# Redesigning a helical minibinder against a phosphopantetheine-binding protein

A serine in an Asp-Ser-Ile motif marked this site, surrounded by nonpolar side chains and scattered charges. The target was a phosphopantetheine-binding protein from Gammaproteobacteria, possibly a single domain of it.

Target sequence: LAPSSEAATVAPAAEVEAIVESASNDLNPAHVQSTMMEVVADKTGYPAEMLDLAMDMEADLGIDSIKRVEILGTVQDQLPTLPELNPEDLAECRTLGEIVDYMNS

Starting binder, 71 residues: NEELSKEEIFEKMIEEVFKFRRALQKIREWYEENLKESDPARARRLYEIALRLEYGLFFRKMKAYLKKLAQ

Here is the predicted structure of the unmutated complex.
């Protein structure tokens, strides 16, 4: 009458394959770019077809610091696997393309 | 595109100080509005990031102008 049990070892289910599938869009740089451009168009009022990766956020689009952070926060809300915002790294970015590259890094 | 005179560099540095002060005011106003809306914790987090970003941008611009003045 001494039921000692080692059946407490729980093998994790094969959740790895599900994680890979759900993350495929987040790992797609084109999807991050399109999401970014849609949010920029929405937050600035510029038509999406007017936006170009070479555009300077401040000089060409009038995107100041708070608007930049608001835009990126919105992108992260939609793509939660993206890294948290680092203001020191963001300060190195001037163009839409540089921000997209930062988001994909 | 053209090399700036030292007087023009100084004038741009003064201009950056005024832009910086206005940017901080806009960040504060954004924060006050967004605390009323939906997610105060998110508003606070983005506010703090925006402040750090604005300070970083300002100091980088000022250092760049100071380097030009030292030439």
């Amino acid at each position: 009458l001494a039921p000692s049990s080692e059946a407490a070892t729980v093998a994790p289910a094969a959740e790895v394959e599900a994680i890979v599938e759900s993350a495929s869009n987040d790992l797609n740089p084109a999807h991050v770019q399109s999401t970014m451009m849609e949010v920029v168009a929405d937050k600035t009022g510029y038509p999406a077809e007017m936006l170009d990766l070479a555009m300077d956020m401040e000089a060409d689009l009038g995107i100041d610091s708070i608007k930049r952070v608001e835009i990126l926060g919105t992108v992260q809300d939609q793509l939660p696997t993206l890294p948290e915002l680092n203001p020191e790294d963001l300060a190195e970015c001037r163009t839409l393309g540089e921000i997209v590259d930062y988001m994909n890094s | 595109n053209e090399e700036l005179s030292k007087e023009e560099i100084f004038e741009k540095m003064i201009e950056e100080v005024f832009k910086f002060r206005r940017a901080l005011q806009k960040i504060r106003e954004w924060y006050e509005e967004n605390l009323k809306e939906s997610d105060p914790a998110r508003a606070r987090r983005l506010y703090e990031i925006a402040l750090r970003l604005e300070y970083g941008l300002f100091f980088r611009k000022m250092k760049a102008y100071l380097k030009k003045l030292a030439q």

Every structure and binding effect described here was computed, not measured. Each step applied substitutions to the template, meaning the best design so far.

## Step 1: I27W, I49V, L53I

I27W, I49V and L53I seemed to diminish predicted affinity sharply. Binder Ile27 had rested on target Ile66, while binder Ile49 and Leu53 covered a patch including target Val69, Pro87 and Leu90. No reliable complex emerged, perhaps because the new shapes fitted these surfaces poorly.

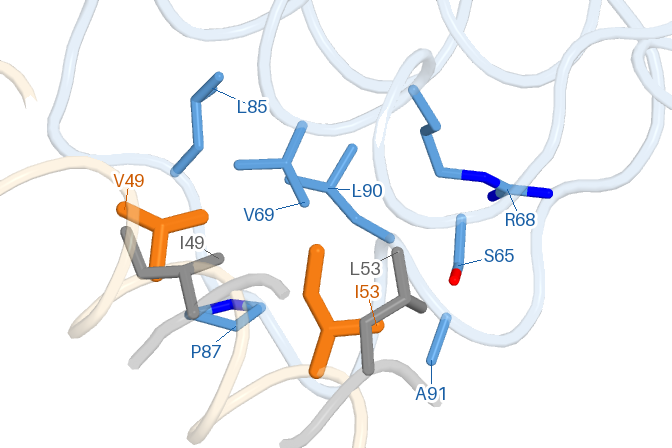
L53I and I49V near target Val69, Pro87 and Leu90, with old side chains gray, new ones orange and target residues blue. Each close-up shows one of several predicted models, with close polar atoms joined by dashes; the description keeps to bonds found in a majority of the models.

## Step 2: A50F, L53R, R60M

With A50F, L53R and R60M, the predicted result was a large loss of binding. The binder found no dependable placement. Its small Ala50 had sat against target Ile66 and Val69, where a ring might not fit, and methionine could not replace its Arg60 salt bridge to target Glu92.

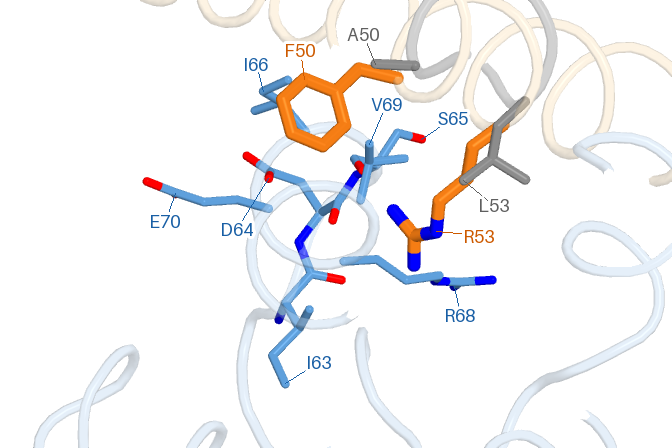
L53R and A50F, laid onto the earlier pose, near target Ser65, Ile66 and Val69.

## Step 3: A50K, L57I, R60Q

Next to the template, the A50K, L57I, R60Q variant was predicted to bind far worse. Its placement was uncertain. Binder Leu57 had touched target Ala91, but likelier culprits were the long, charged lysine at a snug nonpolar position and the lost arginine.

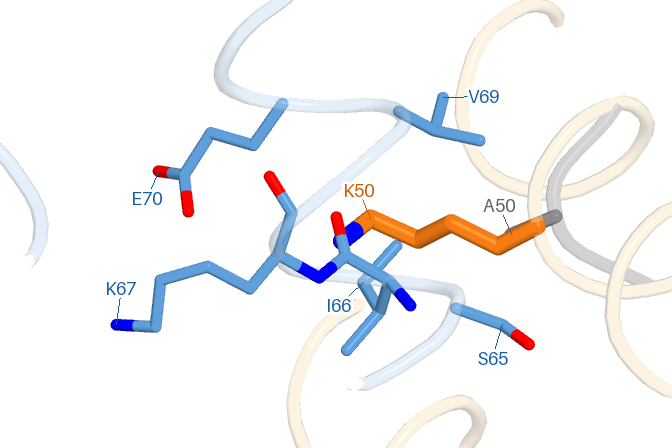
A50K, laid onto the earlier pose, near target Ile66 and Val69.

## Step 4: L46F, E54G, L57Y

L46F, E54G and L57Y probably left the binder holding on much less tightly, as modelled. No convincing complex formed. Glycine removed the binder side chain that hydrogen-bonded to target Ser65 and may have loosened the helix, while rings replaced leucines facing target Val69 and Ala91.

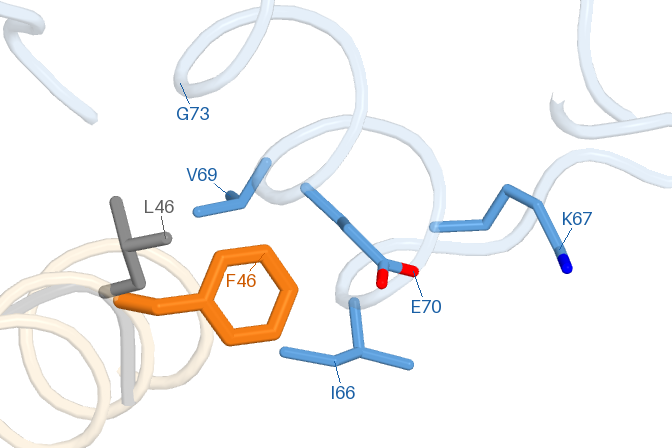
L46F, laid onto the earlier pose, near target Val69 and Glu70.

## Step 5: K26R, R52A, E54V

For K26R, R52A and E54V, the computed verdict was strongly unfavorable. The binding mode was unresolved. Arginine kept the charge with which binder Lys26 had paired with target Asp64, but alanine and valine could neither bridge to target Glu88 nor hydrogen-bond to target Ser65.

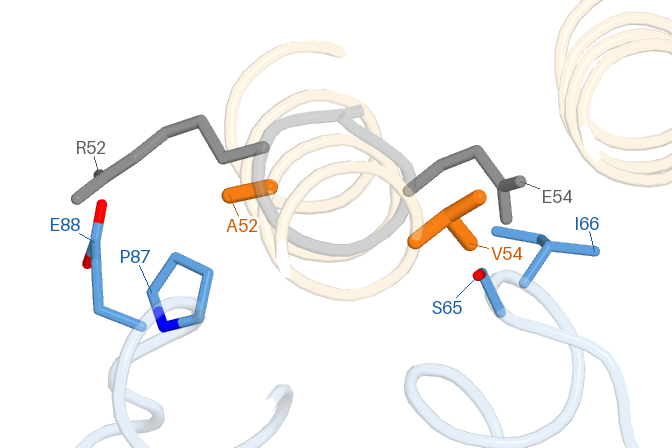
R52A and E54V, laid onto the earlier pose, near target Ser65, Pro87 and Glu88.

## Step 6: A41E, I49F, K63R

A41E, I49F and K63R seemed to enhance predicted affinity. Binder Phe49 kept the isoleucine's contacts with target Val69 and Pro87 and exchanged target Leu85 for Leu90. Binder Arg63 gained a salt bridge to target Glu92, while binder Glu41 made no lasting contact.

The ring and the new charge pair plausibly outweighed lost salt bridges to target Asp64 and Asp77, though neither was tested alone. This variant became the template.

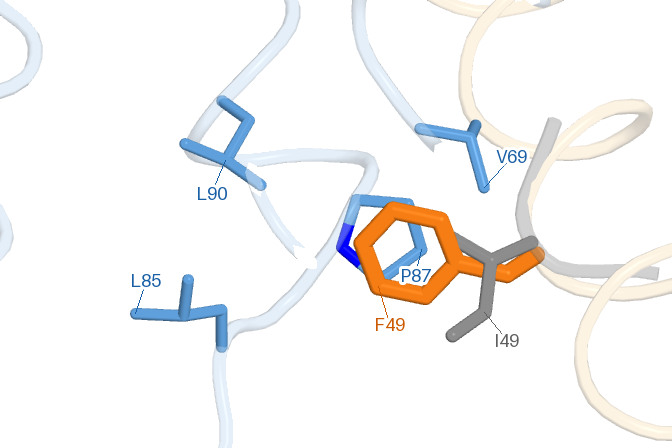
I49F among target Val69, Leu85, Pro87 and Leu90.

## Step 7: F49V, A50W, R52W

Taking on F49V, A50W and R52W brought a steep predicted loss of binding. No trustworthy complex remained. Valine probably underfilled the patch around target Leu90, while the tryptophans added bulk near target Val69 and removed the salt bridge to target Glu88.

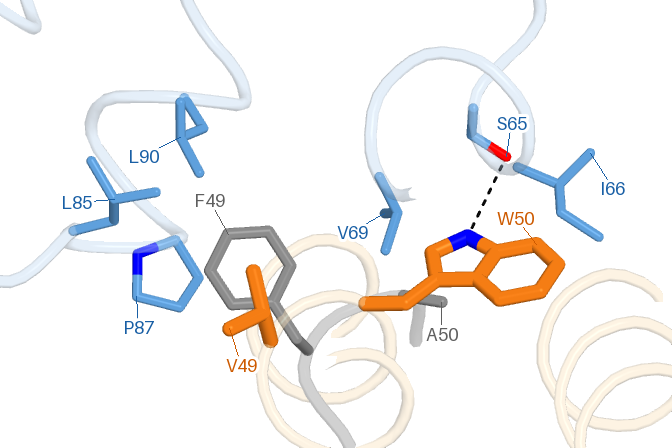
F49V and A50W near target Ile66, Val69, Pro87 and Leu90.

## Step 8: W30L, L57F, K61N

Against the template, the W30L, L57F, K61N variant bound far worse in the prediction. Binder Leu30 still met target Ile66, and binder Phe57 reached beyond target Ala91 to Ser65 and Arg68. Binder Asn61, however, lost the lysine's salt bridge to target Glu58. Wider contact did not guarantee a better design.

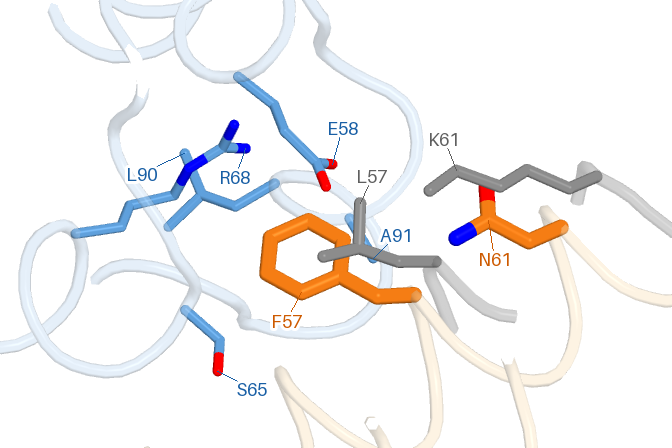
L57F and K61N near target Glu58, Arg68 and Ala91.

## Step 9: L57I, A64E

L57I and A64E probably tightened binding, according to the calculation. Binder Ile57 touched target Ala91 as leucine had. Binder Glu64 formed a new salt bridge with target Arg94, the likelier source of the gain, perhaps offsetting repulsion between that arginine and binder Arg60.

Both were carried forward. L57I had also appeared in step 3, showing how companions can mask an acceptable substitution.

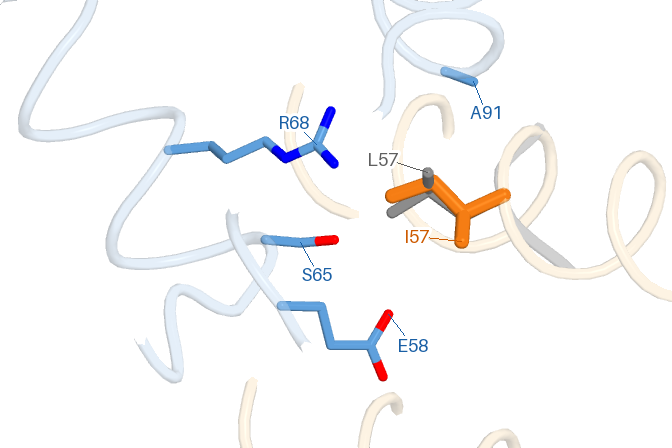
L57I near target Ser65, Arg68 and Ala91.

## Step 10: L53F, R63E

For L53F and R63E, the predicted verdict was heavily unfavorable. Binder Phe53 kept target Arg68, Leu90 and Ala91 but lost the leucine's contacts with target Ser65 and Pro87. Reversing the charge at binder position 63 removed the bridge to target Glu92. Either could have been costly.

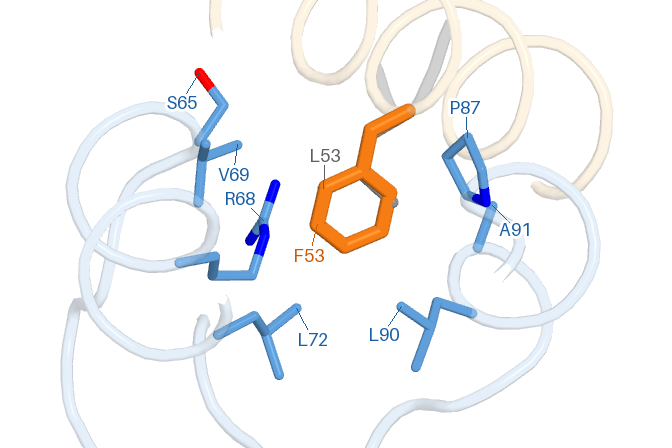
L53F near target Arg68, Leu90 and Ala91.

## Step 11: I27F, R52I, I57F

I27F, R52I and I57F appeared to cut predicted affinity severely. Both rings touched more of the target, yet binder Phe49 lost target Val69, and binder Leu53 lost target Ser65 and Arg68, suggesting that bulk had disturbed the central fit. Binder Ile52 still lay against target Pro87 and Glu88 but could not form a salt bridge.

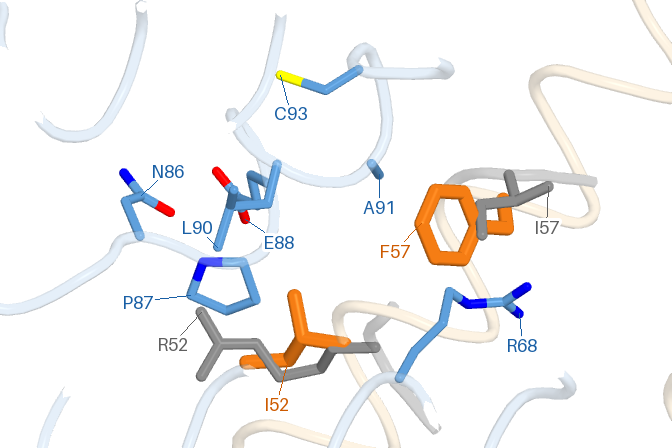
I57F and R52I near target Arg68, Pro87, Glu88 and Ala91.

## Step 12: L4M, N34L, S38I

Adopting L4M, N34L and S38I gave a predicted improvement in binding. None of these loop or first-helix positions steadily touched the target before or after. Binder Ile57 gained contact with target Arg68, but the contacts offered no clear explanation. This variant became the template.

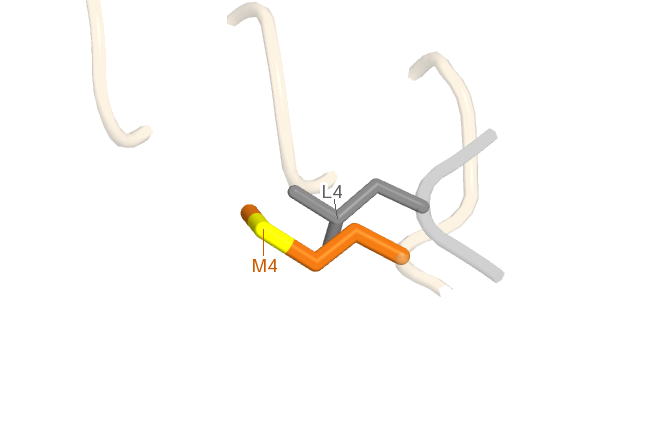
L4M, with no target residue close enough to be drawn.

## Step 13: A50P, E54M, R60Q

Beside the template, the A50P, E54M, R60Q variant was computed to bind far worse. The binder shifted position. Its Met54 traded the hydrogen bond to target Ser65 for nonpolar contacts, and its Gln60 lost the arginine's hydrogen bond to the backbone of target Ala91. Proline may also have distorted the helix.

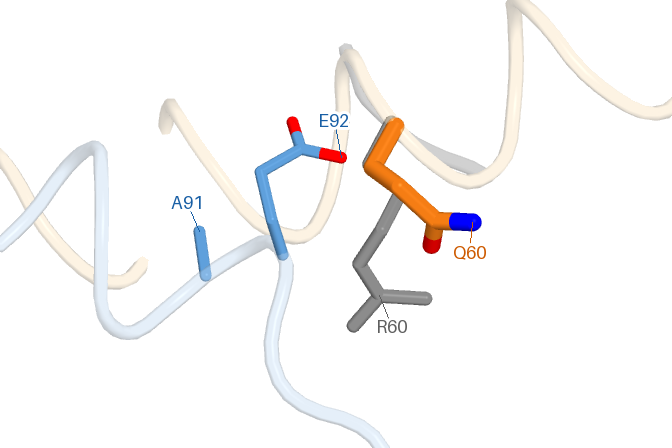
R60Q near target Ala91 and Glu92, with the old binder laid onto the new pose.

## Step 14: E37T, G56A, K68M

E37T, G56A and K68M probably left the modelled binding about as tight. Binder Gly56 had grazed target Ala91, and alanine instead met target Glu88, while binder Arg52 lost its packing there. The other two positions stayed clear of the target. The template was retained.

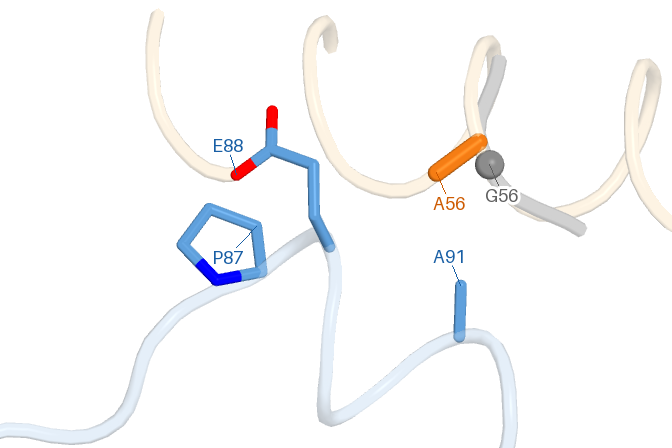
G56A near target Pro87, Glu88 and Ala91.

## Step 15: F49L, A50R, E54K

For F49L, A50R and E54K, the computed verdict was decidedly unfavorable. The substituted residues left the patch around target Val69 and Ser65 for a surface including target Met50 and Asp60. Losing the ring and adding two positive charges may have made the original site a poor match.

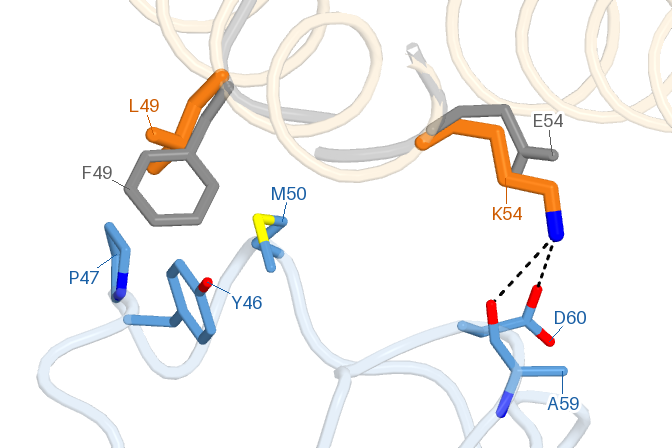
F49L and E54K near target Pro47, Met50 and Asp60, with the old binder laid onto the new pose.

## Step 16: L53R, K61R

L53R and K61R seemed to lower predicted affinity greatly. No credible complex was obtained. K61R preserved the charge facing target Glu58, so suspicion fell on L53R, which put a positive charge into the nonpolar center, beside target Arg68.

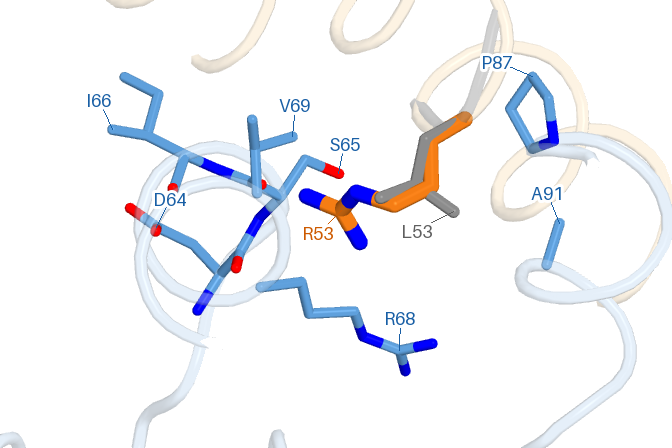
L53R, laid onto the earlier pose, near target Ser65, Arg68 and Ala91.

## Step 17: V17T, F58Y, K67A

With V17T, F58Y and K67A, the predicted result was essentially no change in binding. None of these positions held a steady target contact in either design. Binder Ile57 slipped off target Arg68 at no evident cost, and the template stood.

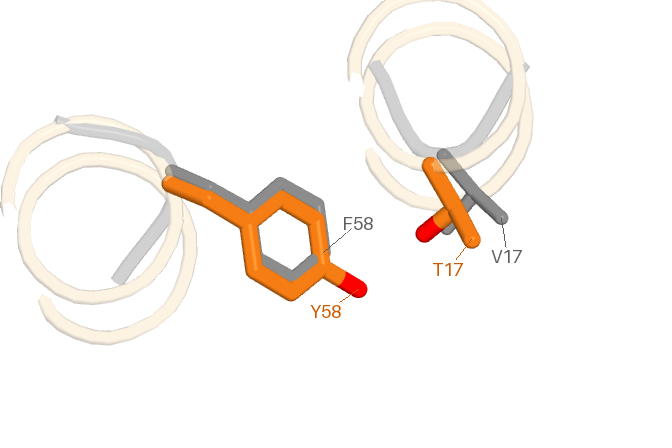
V17T and F58Y, with no target residue close enough to be drawn.

## Step 18: V17T, L66R, K68M

Next to the template, the V17T, L66R, K68M variant was predicted to bind about equally well. These positions also lay off the interface, and the same contact with target Arg68 disappeared. The template was kept.

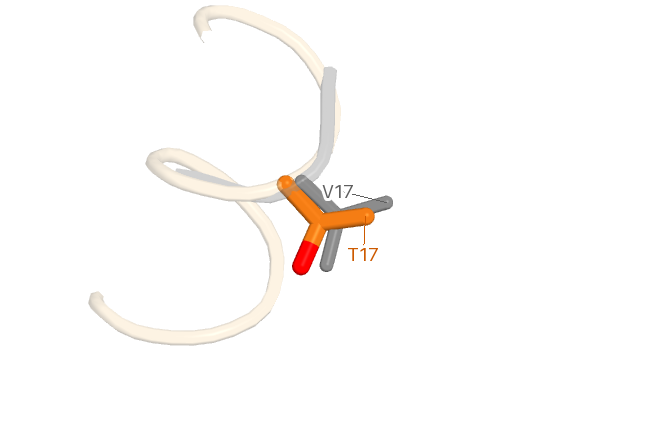
V17T, with no target residue near enough to appear.

## The resulting design

The best design came from step 12 and carried L4M, N34L, S38I, A41E, I49F, L57I, K63R and A64E. It was predicted to bind far better than the start, through a confidently modelled interface.

Final binder: NEEMSKEEIFEKMIEEVFKFRRALQKIREWYEELLKEIDPERARRLYEFALRLEYGIFFRKMREYLKKLAQ

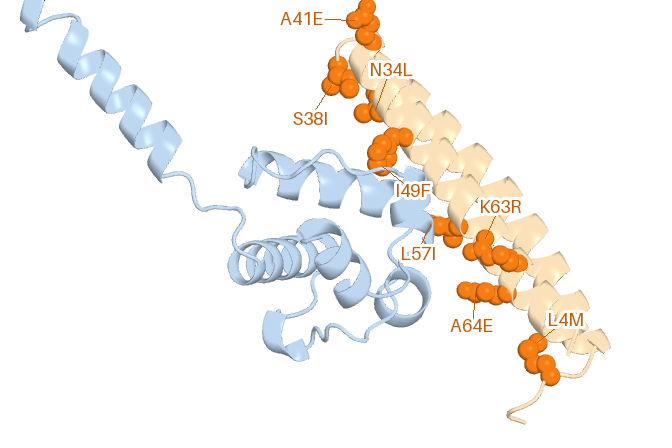
The final complex, with the target pale blue, the binder pale orange and side chains differing from the start as orange spheres.

## What the target wants from a binder

The predictions favored a closely fitted nonpolar center. Binder Phe49 covered target Val69, Leu72, Pro87 and Leu90, with binder Leu53 and Ile57 extending the strip across target Ala91. From the first helix, binder Ile27 and Trp30 covered target Ile66.

Around that center, they favored matched polar partners. Binder Glu54 hydrogen-bonded to target Ser65, and binder Arg60 to the backbone of target Ala91. Binder Lys26, Arg52, Lys61 and Arg63 paired with target Asp64, Glu88, Glu58 and Glu92, respectively, and binder Glu64 with target Arg94.

The predictions argued against replacing the binder's Ala50, Leu53 or Glu54, shrinking position 49, placing rings at 27 or 57, and removing the positive charges at 52, 60, 61 or 63. Because substitutions always came in groups, each warning remained an inference.